# Fitting a minibinder to a retrotransposon protein

The surface this binder covers is largely helical, a stretch of hydrophobic side chains mixed with charged and polar ones. It belongs to the retrovirus-related Pol polyprotein from transposon TNT 1-94 of rosids, and the sequence here may be a single domain.

Target: MTEGKSIEDQMDEFNKIIDDLENVDVKMEDEDQAIILLSALPKSYEHFVDAMLYGREQSLTLEEVQAALN

Starting minibinder, 89 residues: SSRLYRVAKILLKILKQADGLDDDDKIEVIKAIIALLKLLMSFIEDPEDQAIIGRVHRELAEFVASNGDNFSIDEAIEILEKFIDEVPD

Folding the sequences together gives this model.
């Protein structure tokens, strides 16, 4: 229960940082954003992270990571 | 750790985008990188990774603190290049 709130707070902080970068005309590729967010997850998410990174033939998107964390 | 290596490469890519910006915007980019490092530090448990990230965070924070005297983004780039060299691919 509380783990979901902690991850939600982490996602909110991450999105704020992305917004700050865009405000100075620095954009990150969507896959790079997804990789950083996955790398900031607790070790208990290691299998989720592996599935997101290695179960794909297409570029990972931030939206896909956030949706899967739901 | 391979995740940390990928992150270090991404952070360097971000910092290199700032090279053409004015000094105030360069500082904001470095502050964002520091915030990303802080976010990562909250969940990394490997002591070796913690030590590497902590040093990089501290070096960049010291760079930001001195921004009003002599500002060269090349020093921040060197810090991140060293970070990449320290983590396994």
């Amino acid at each position: 229960m509380t783990e979901g709130k902690s991850i939600e707070d982490q996602m909110d902080e991450f999105n704020k940082i992305i917004d700050d970068l865009e405000n100075v005309d620095v954009k990150m590729e969507d896959e790079d954003q997804a990789i950083i967010l996955l790398s900031a997850l607790p070790k208990s998410y290691e299998h989720f992270v592996d599935a997101m990174l290695y179960g794909r033939e297409q570029s990972l998107t931030l939206e896909e990571v956030q949706a899967a964390l739901n | 750790s391979s995740r940390l290596y990928r992150v270090a490469k991404i952070l360097l890519k971000i910092l290199k985008q700032a090279d053409g910006l004015d000094d105030d915007d360069k500082i904001e980019v470095i502050k964002a990188i520091i915030a990303l490092l802080k976010l990562l530090m909250s969940f990394i448990e490997d002591p070796e990774d913690q030590a590497i990230i902590g040093r990089v965070h501290r070096e960049l924070a010291e760079f930001v603190a001195s921004n009003g005297d002599n500002f060269s983004i090349d020093e921040a780039i060197e810090i991140l290049e060293k970070f990449i060299d320290e983590v396994p691919d």

The binder meets the target through its first two helices. Nothing here has been assayed: structures and effects on binding alike are a model's predictions. Each trial mutates the current lead, the best binder so far.

## Threonine in place of Ile10, glutamate in place of Phe43

Ile10, in helix 1, touches target Asp32, Ile35 and Ile36; Phe43, in helix 2, touches target Gln10, Ala40, Leu41 and Pro42. Which binds more strongly, this variant or the starting design?

Neither: they are predicted to be equivalent, so the start remains the lead. Thr10 loses target Ile35, while Glu43 keeps its neighbours and hydrogen-bonds to target Gln10, perhaps making up for the missing ring.

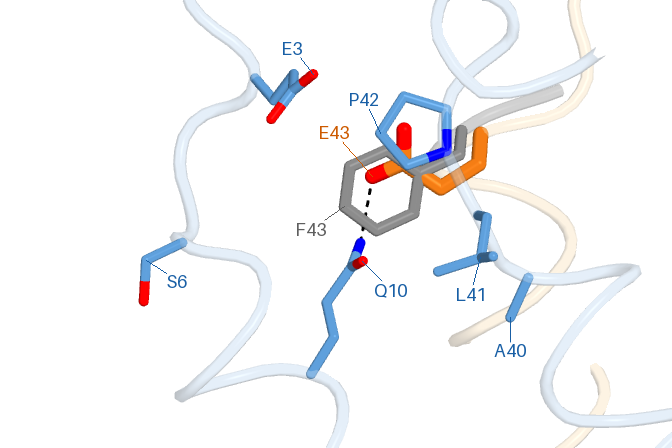
Glutamate (orange) in place of Phe43 (gray), with target residues including Gln10, Ala40, Leu41 and Pro42 (blue). In every panel, a dashed line is a polar contact in that particular model; only those that persist from model to model count as bonds in the text.

## Glycine in place of Ala35, glutamate in place of Ile77

Ala35, in helix 2, rests on target Ile17; Ile77, in helix 4, has no lasting target contact. Does binding survive intact?

Yes, predicted binding holds, and the lead is unchanged. Gly35 only grazes target Ile17 and Glu77 stays off the interface, suggesting that the alanine's methyl contributes little.

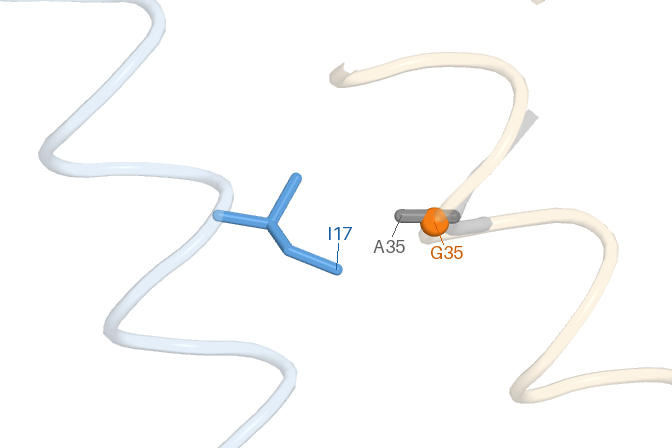
Glycine in place of Ala35, beside target Ile17.

## Leucine in place of Ile10

Ile10 lies against target Asp32, Ile35 and Ile36. Suppose a colleague expects its isomer to bind more poorly: would you agree?

Computed binding is comparable, so the lead stays. Leucine reaches the same residues, and its similar size and hydrophobicity probably suffice, although some contacts elsewhere slip.

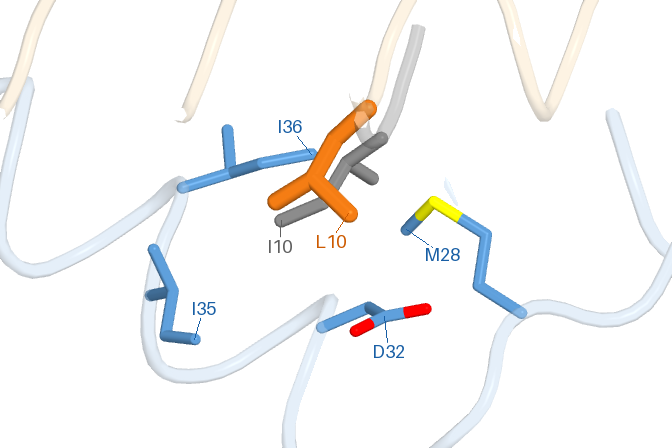
Leucine in place of Ile10, with target Met28, Asp32, Ile35 and Ile36.

## Lysine in place of Leu21, arginine in place of Leu36

The binder's Leu21, in a loop, brushes target Val24 and Val26; Leu36, in helix 2, meets target Phe14, Ile17 and Ile36. What would you expect these mutations to do?

They are predicted to weaken binding and are dropped. Lys21 hydrogen-bonds to the backbone of target Val24, but Arg36 loses target Phe14. A charge among hydrophobic residues is a plausible cost, though neither mutation is tested alone.

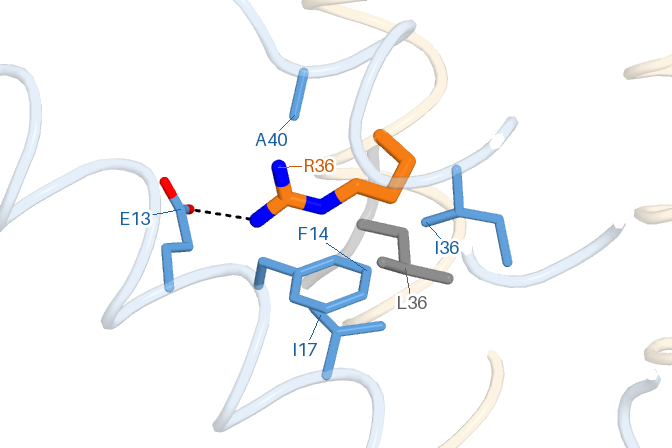
Arginine in place of Leu36, near target Phe14, Ile17 and Ile36.

## Serine in place of Arg6

Arg6, in helix 1, leans on target Ile35. How does the serine variant rank against the current lead?

They look equivalent in the model, and arginine stays. Serine scarcely reaches target Ile35, so that packing seems dispensable here.

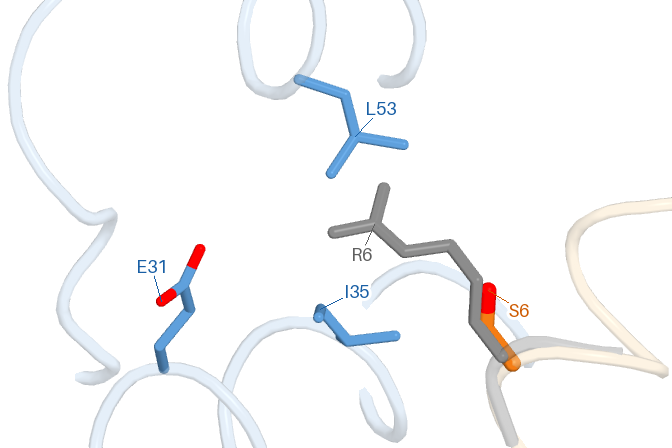
Serine in place of Arg6, with target Glu31, Ile35 and Leu53.

## Phenylalanine in place of Ile14, valine in place of Ala35

Ile14, in helix 1, touches target Leu21 and Met28, and Ala35 faces target Ile17. Does binding come through unharmed?

No, predicted binding weakens, and the pair is discarded. Phe14 adds target Val26 and Ile36, and Val35 keeps target Ile17, but binder Val29 loses target Leu21 and binder Leu36 loses target Phe14. Bulk at either position may displace its neighbours.

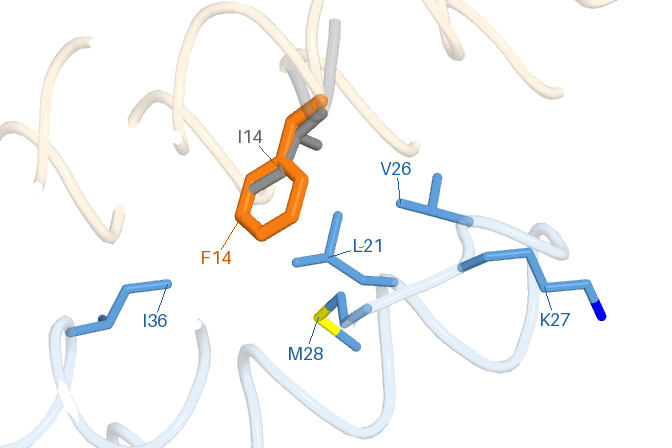
Phenylalanine in place of Ile14, among target Leu21, Val26, Met28 and Ile36.

## Threonine in place of Ile10, serine in place of Lys13

Ile10 touches target Asp32, Ile35 and Ile36, while Lys13, a turn along, forms a salt bridge with that aspartate. Is it true that this variant binds more poorly?

No, modelled binding is comparable, and the lead stands. Thr10 trades target Ile35 for Met28, and Ser13 makes no lasting contact. The bridge may be worth little because water competes for both charges.

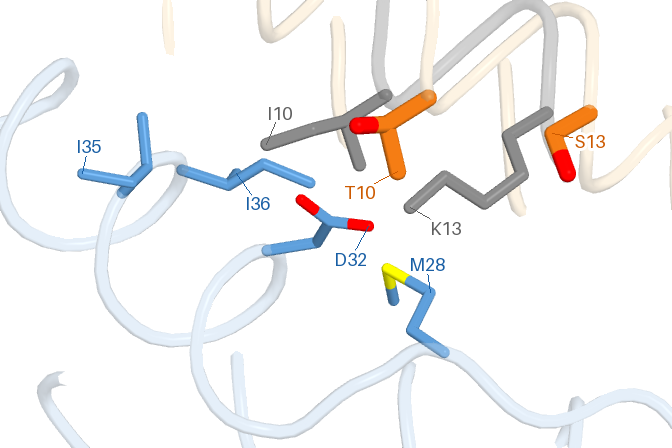
Threonine in place of Ile10 and serine in place of Lys13, with target Met28, Asp32, Ile35 and Ile36.

## Isoleucine in place of Glu28, phenylalanine in place of Leu36

In helix 2, Glu28 rests on target Val24, and Leu36 on target Phe14, Ile17 and Ile36. What, if anything, happens to binding?

It is predicted to strengthen, and this variant becomes the current lead. Ile28 still touches target Val24, while Phe36 keeps leucine's partners and adds target Ile18, Leu21 and Met28. The ring probably fills this hydrophobic patch better, though this trial cannot divide the credit.

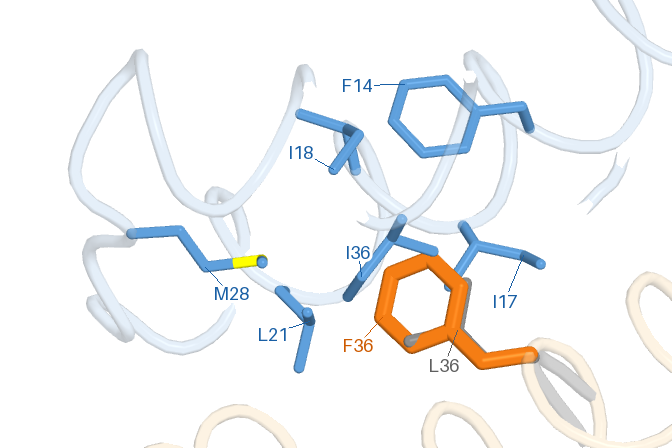
Phenylalanine in place of Leu36, with target Phe14, Ile17, Ile18, Leu21, Met28 and Ile36.

## Isoleucine in place of Ala35

Ala35 sits against target Ile17. Which binds more strongly, the variant or the current lead?

The lead does, by prediction, and is kept. Ile35 still touches target Ile17, but binder Phe36 loses target Ile18 and binder Ile14 loses target Leu21. A branched side chain may wedge the helices apart, which fits the glycine and valine trials.

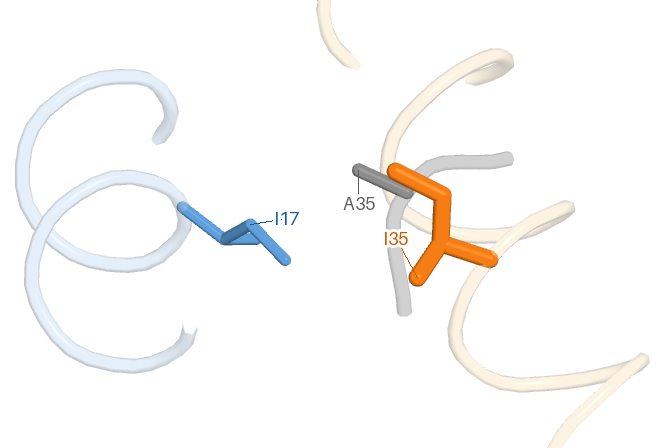
Isoleucine in place of Ala35, beside target Ile17.

## Leucine in place of Val29, methionine in place of Leu40

In helix 2, Val29 meets target Leu21, and Leu40 meets target Ser39 and Ala40. Does binding survive intact?

No, it weakens in the model, so neither mutation is kept. Leu29 shifts to target Val26, and Met40 only skims target Ser39. Either longer side chain may fit less snugly.

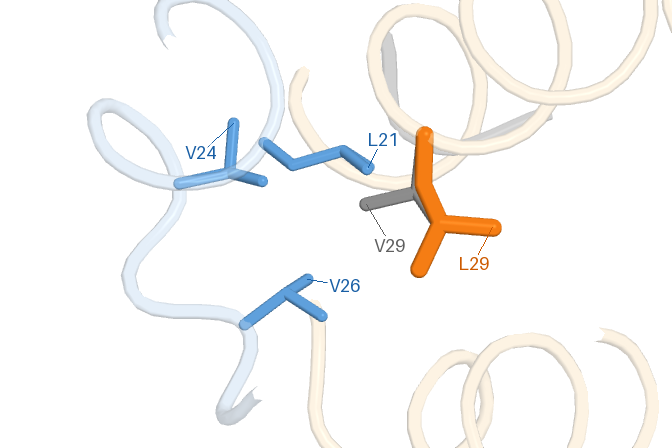
Leucine in place of Val29, with target Leu21, Val24 and Val26.

## Lysine in place of Ile28, leucine in place of Phe36

Ile28 touches target Val24, and Phe36 spans the patch around target Phe14. A colleague expects poorer binding; do you?

The prediction sides with the colleague, and the lead stays. Lys28 keeps target Val24, but Leu36 gives up target Ile18, Leu21 and Met28. Lost packing is the likely cause, though lysine may contribute.

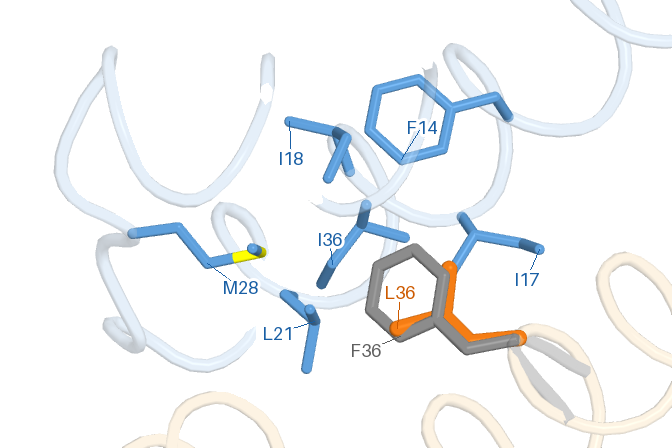
Leucine in place of Phe36, with target Phe14, Ile17, Ile18, Leu21, Met28 and Ile36.

## Isoleucine in place of Leu40

Leu40 covers target Ser39 and Ala40. What should moving its branch point do to binding?

Probably nothing, the model says, and leucine remains. Isoleucine covers the same residues, so either shape apparently serves.

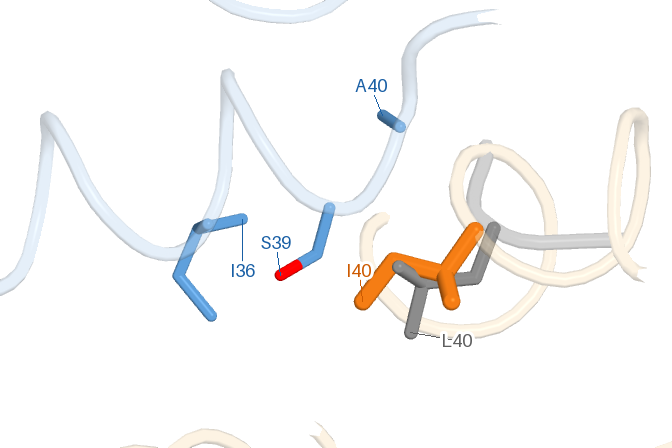
Isoleucine in place of Leu40, with target Ile36, Ser39 and Ala40.

## Phenylalanine in place of Arg6, tryptophan in place of Gln17

In the current lead, Arg6 touches target Ile35 and forms a salt bridge with target Glu31. Gln17, also in helix 1, touches target Val26 and hydrogen-bonds to the backbone of target Lys27. Which design binds more strongly?

The lead does, by a large predicted margin, and stays. Phe6 hardly reaches target Ile35, Trp17 keeps only target Val26, and binder Arg3 loses its salt bridge to target Asp50. The rings probably cannot replace the lost polar bonds, though their separate effects are unknown.

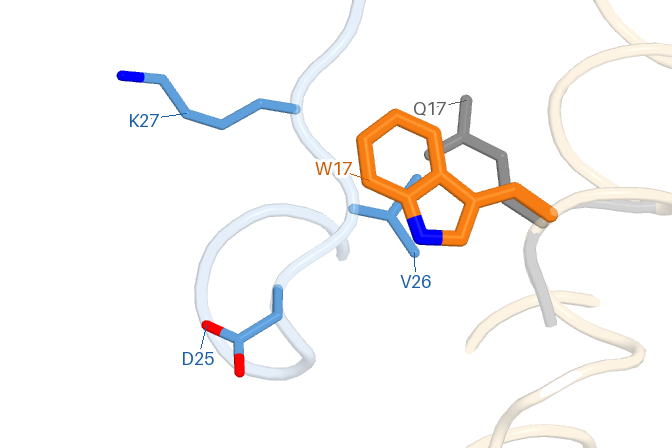
Tryptophan in place of Gln17, with target Asp25, Val26 and Lys27.

## Alanine in place of Val56

Val56, in helix 3, makes no persistent contact with the target. Does binding survive this mutation?

Yes, and it is predicted to improve, making this the current lead. Ala56 is also off the interface. Binder Gln17 gains packing against target Lys27 and binder Ser42 a hydrogen bond to target Gln10, while Phe36 loses target Met28. The helices may settle differently, but no direct contact explains the gain.

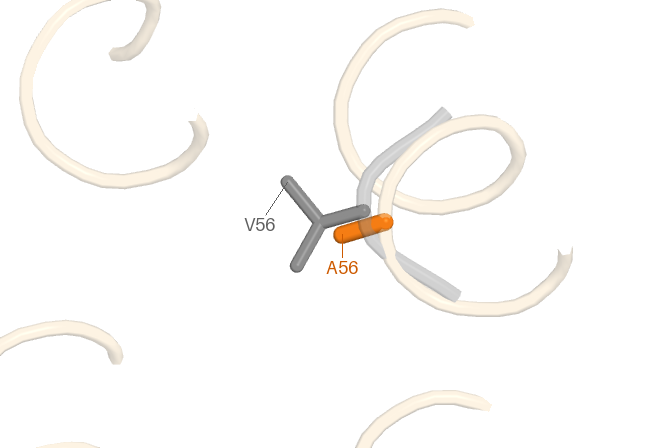
Alanine in place of Val56, with no target residue near enough to draw.

## Serine in place of Ala32

Ala32, in helix 2, touches target Leu21. Is it true that adding a hydroxyl makes binding poorer?

No, computed binding is comparable, and alanine stays. Serine keeps the contact, presumably because it is also small.

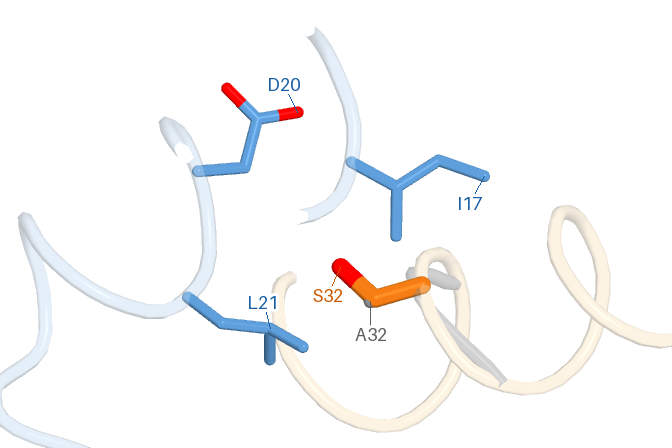
Serine in place of Ala32, with target Ile17, Asp20 and Leu21.

## Leucine in place of Phe36

Phe36 now touches target Phe14, Ile17, Ile18, Leu21 and Ile36. What would you expect from this mutation alone?

Predicted binding weakens, so phenylalanine stays. Leucine falls short of target Ile18 and Leu21. This isolates the ring's contribution, which probably comes from its wider reach.

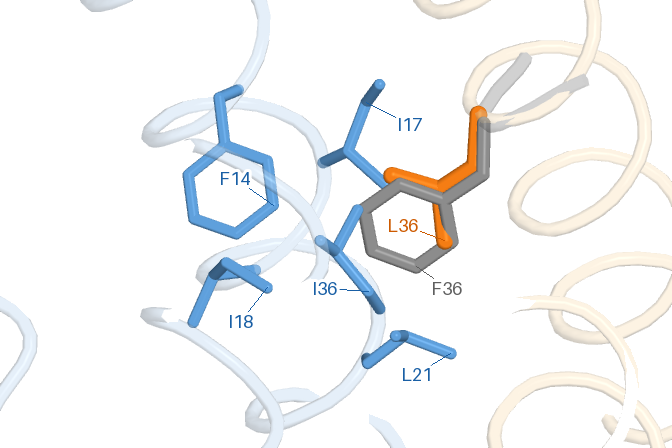
Leucine in place of Phe36, with target Phe14, Ile17, Ile18, Leu21 and Ile36.

## Threonine in place of Ile14, leucine in place of Phe36

Ile14 touches target Leu21 and Met28, next to the patch under Phe36. How does this variant rank against the current lead?

The lead is predicted to bind more strongly and is retained. Thr14 keeps its partners, while Leu36 holds only target Phe14 and Ile17. Losing the ring could account for the result, leaving threonine's effect uncertain.

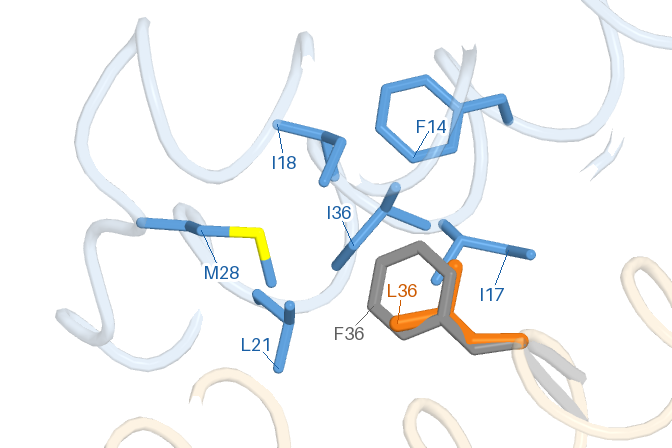
Leucine in place of Phe36, among target Phe14, Ile17, Ile18, Leu21, Met28 and Ile36.

## Tryptophan in place of both Val7 and Phe43

Val7, in helix 1, touches target Ile36; Phe43 now touches target Lys5, Ile7, Gln10, Leu41 and Pro42. Does binding hold up?

No, predicted binding weakens greatly, and the pair is rejected. Trp7 adds target Ser39. Trp43 hydrogen-bonds to target Gln10 but abandons its other partners for target Phe14 and Ala40, and binder Arg3 and Arg6 lose their salt bridges. Either large ring may unseat the binder.

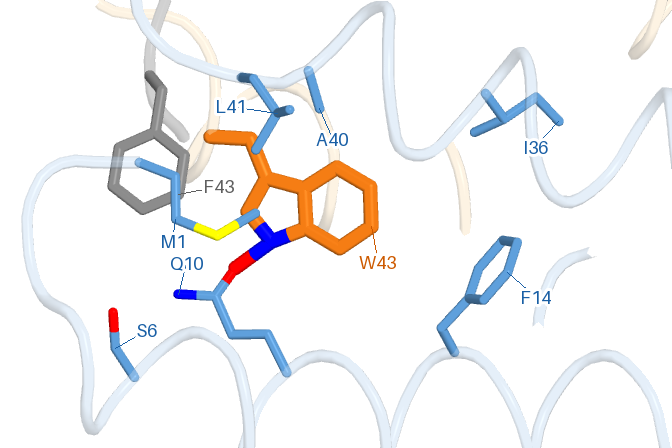
Tryptophan in place of Phe43, near target Gln10, Phe14, Ala40 and Leu41.

## What this target wants from a binder

The best design carries isoleucine in place of Glu28, phenylalanine in place of Leu36 and alanine in place of Val56. It is predicted to bind far better than the start, with a confidently modelled interface.

Final sequence: SSRLYRVAKILLKILKQADGLDDDDKIIVIKAIIAFLKLLMSFIEDPEDQAIIGRAHRELAEFVASNGDNFSIDEAIEILEKFIDEVPD

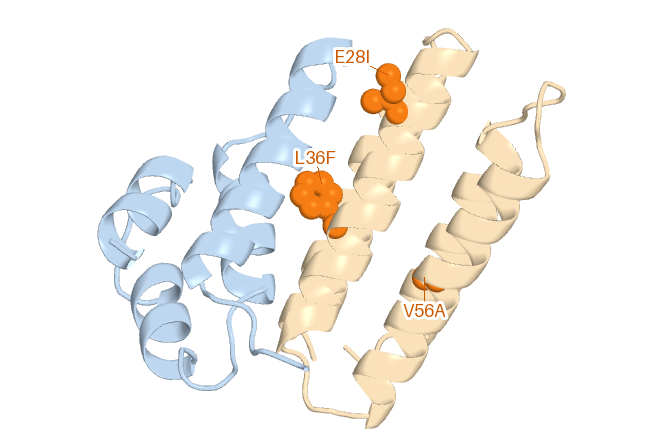
The final complex, with the target pale blue, the binder pale orange and the side chains that differ from the start as orange spheres.

The predictions favor a hydrophobic centre built around binder Phe36, which reaches target Phe14, Ile17, Ile18, Leu21 and Ile36 and outperforms leucine. Around it they favor moderate aliphatic side chains at binder positions 7, 14, 29 and 40, small ones at 32 and 35, and alanine at 56, away from the interface. Position 10 also accepts leucine or threonine, and the separate value of Ile28 is untested.

At the edges, binder Arg3, Arg6 and Lys13 pair with target Asp50, Glu31 and Asp32, while binder Gln17 and Ser42 supply hydrogen bonds. Not all of these need be essential, since the starting design tolerates serine at 6 or 13.

The predictions disfavor bulk at binder position 35. From paired mutations, where blame cannot be assigned, they also caution against charge at 36, longer side chains at 29 and 40, and larger or new aromatic rings at 6, 7, 14, 17 and 43.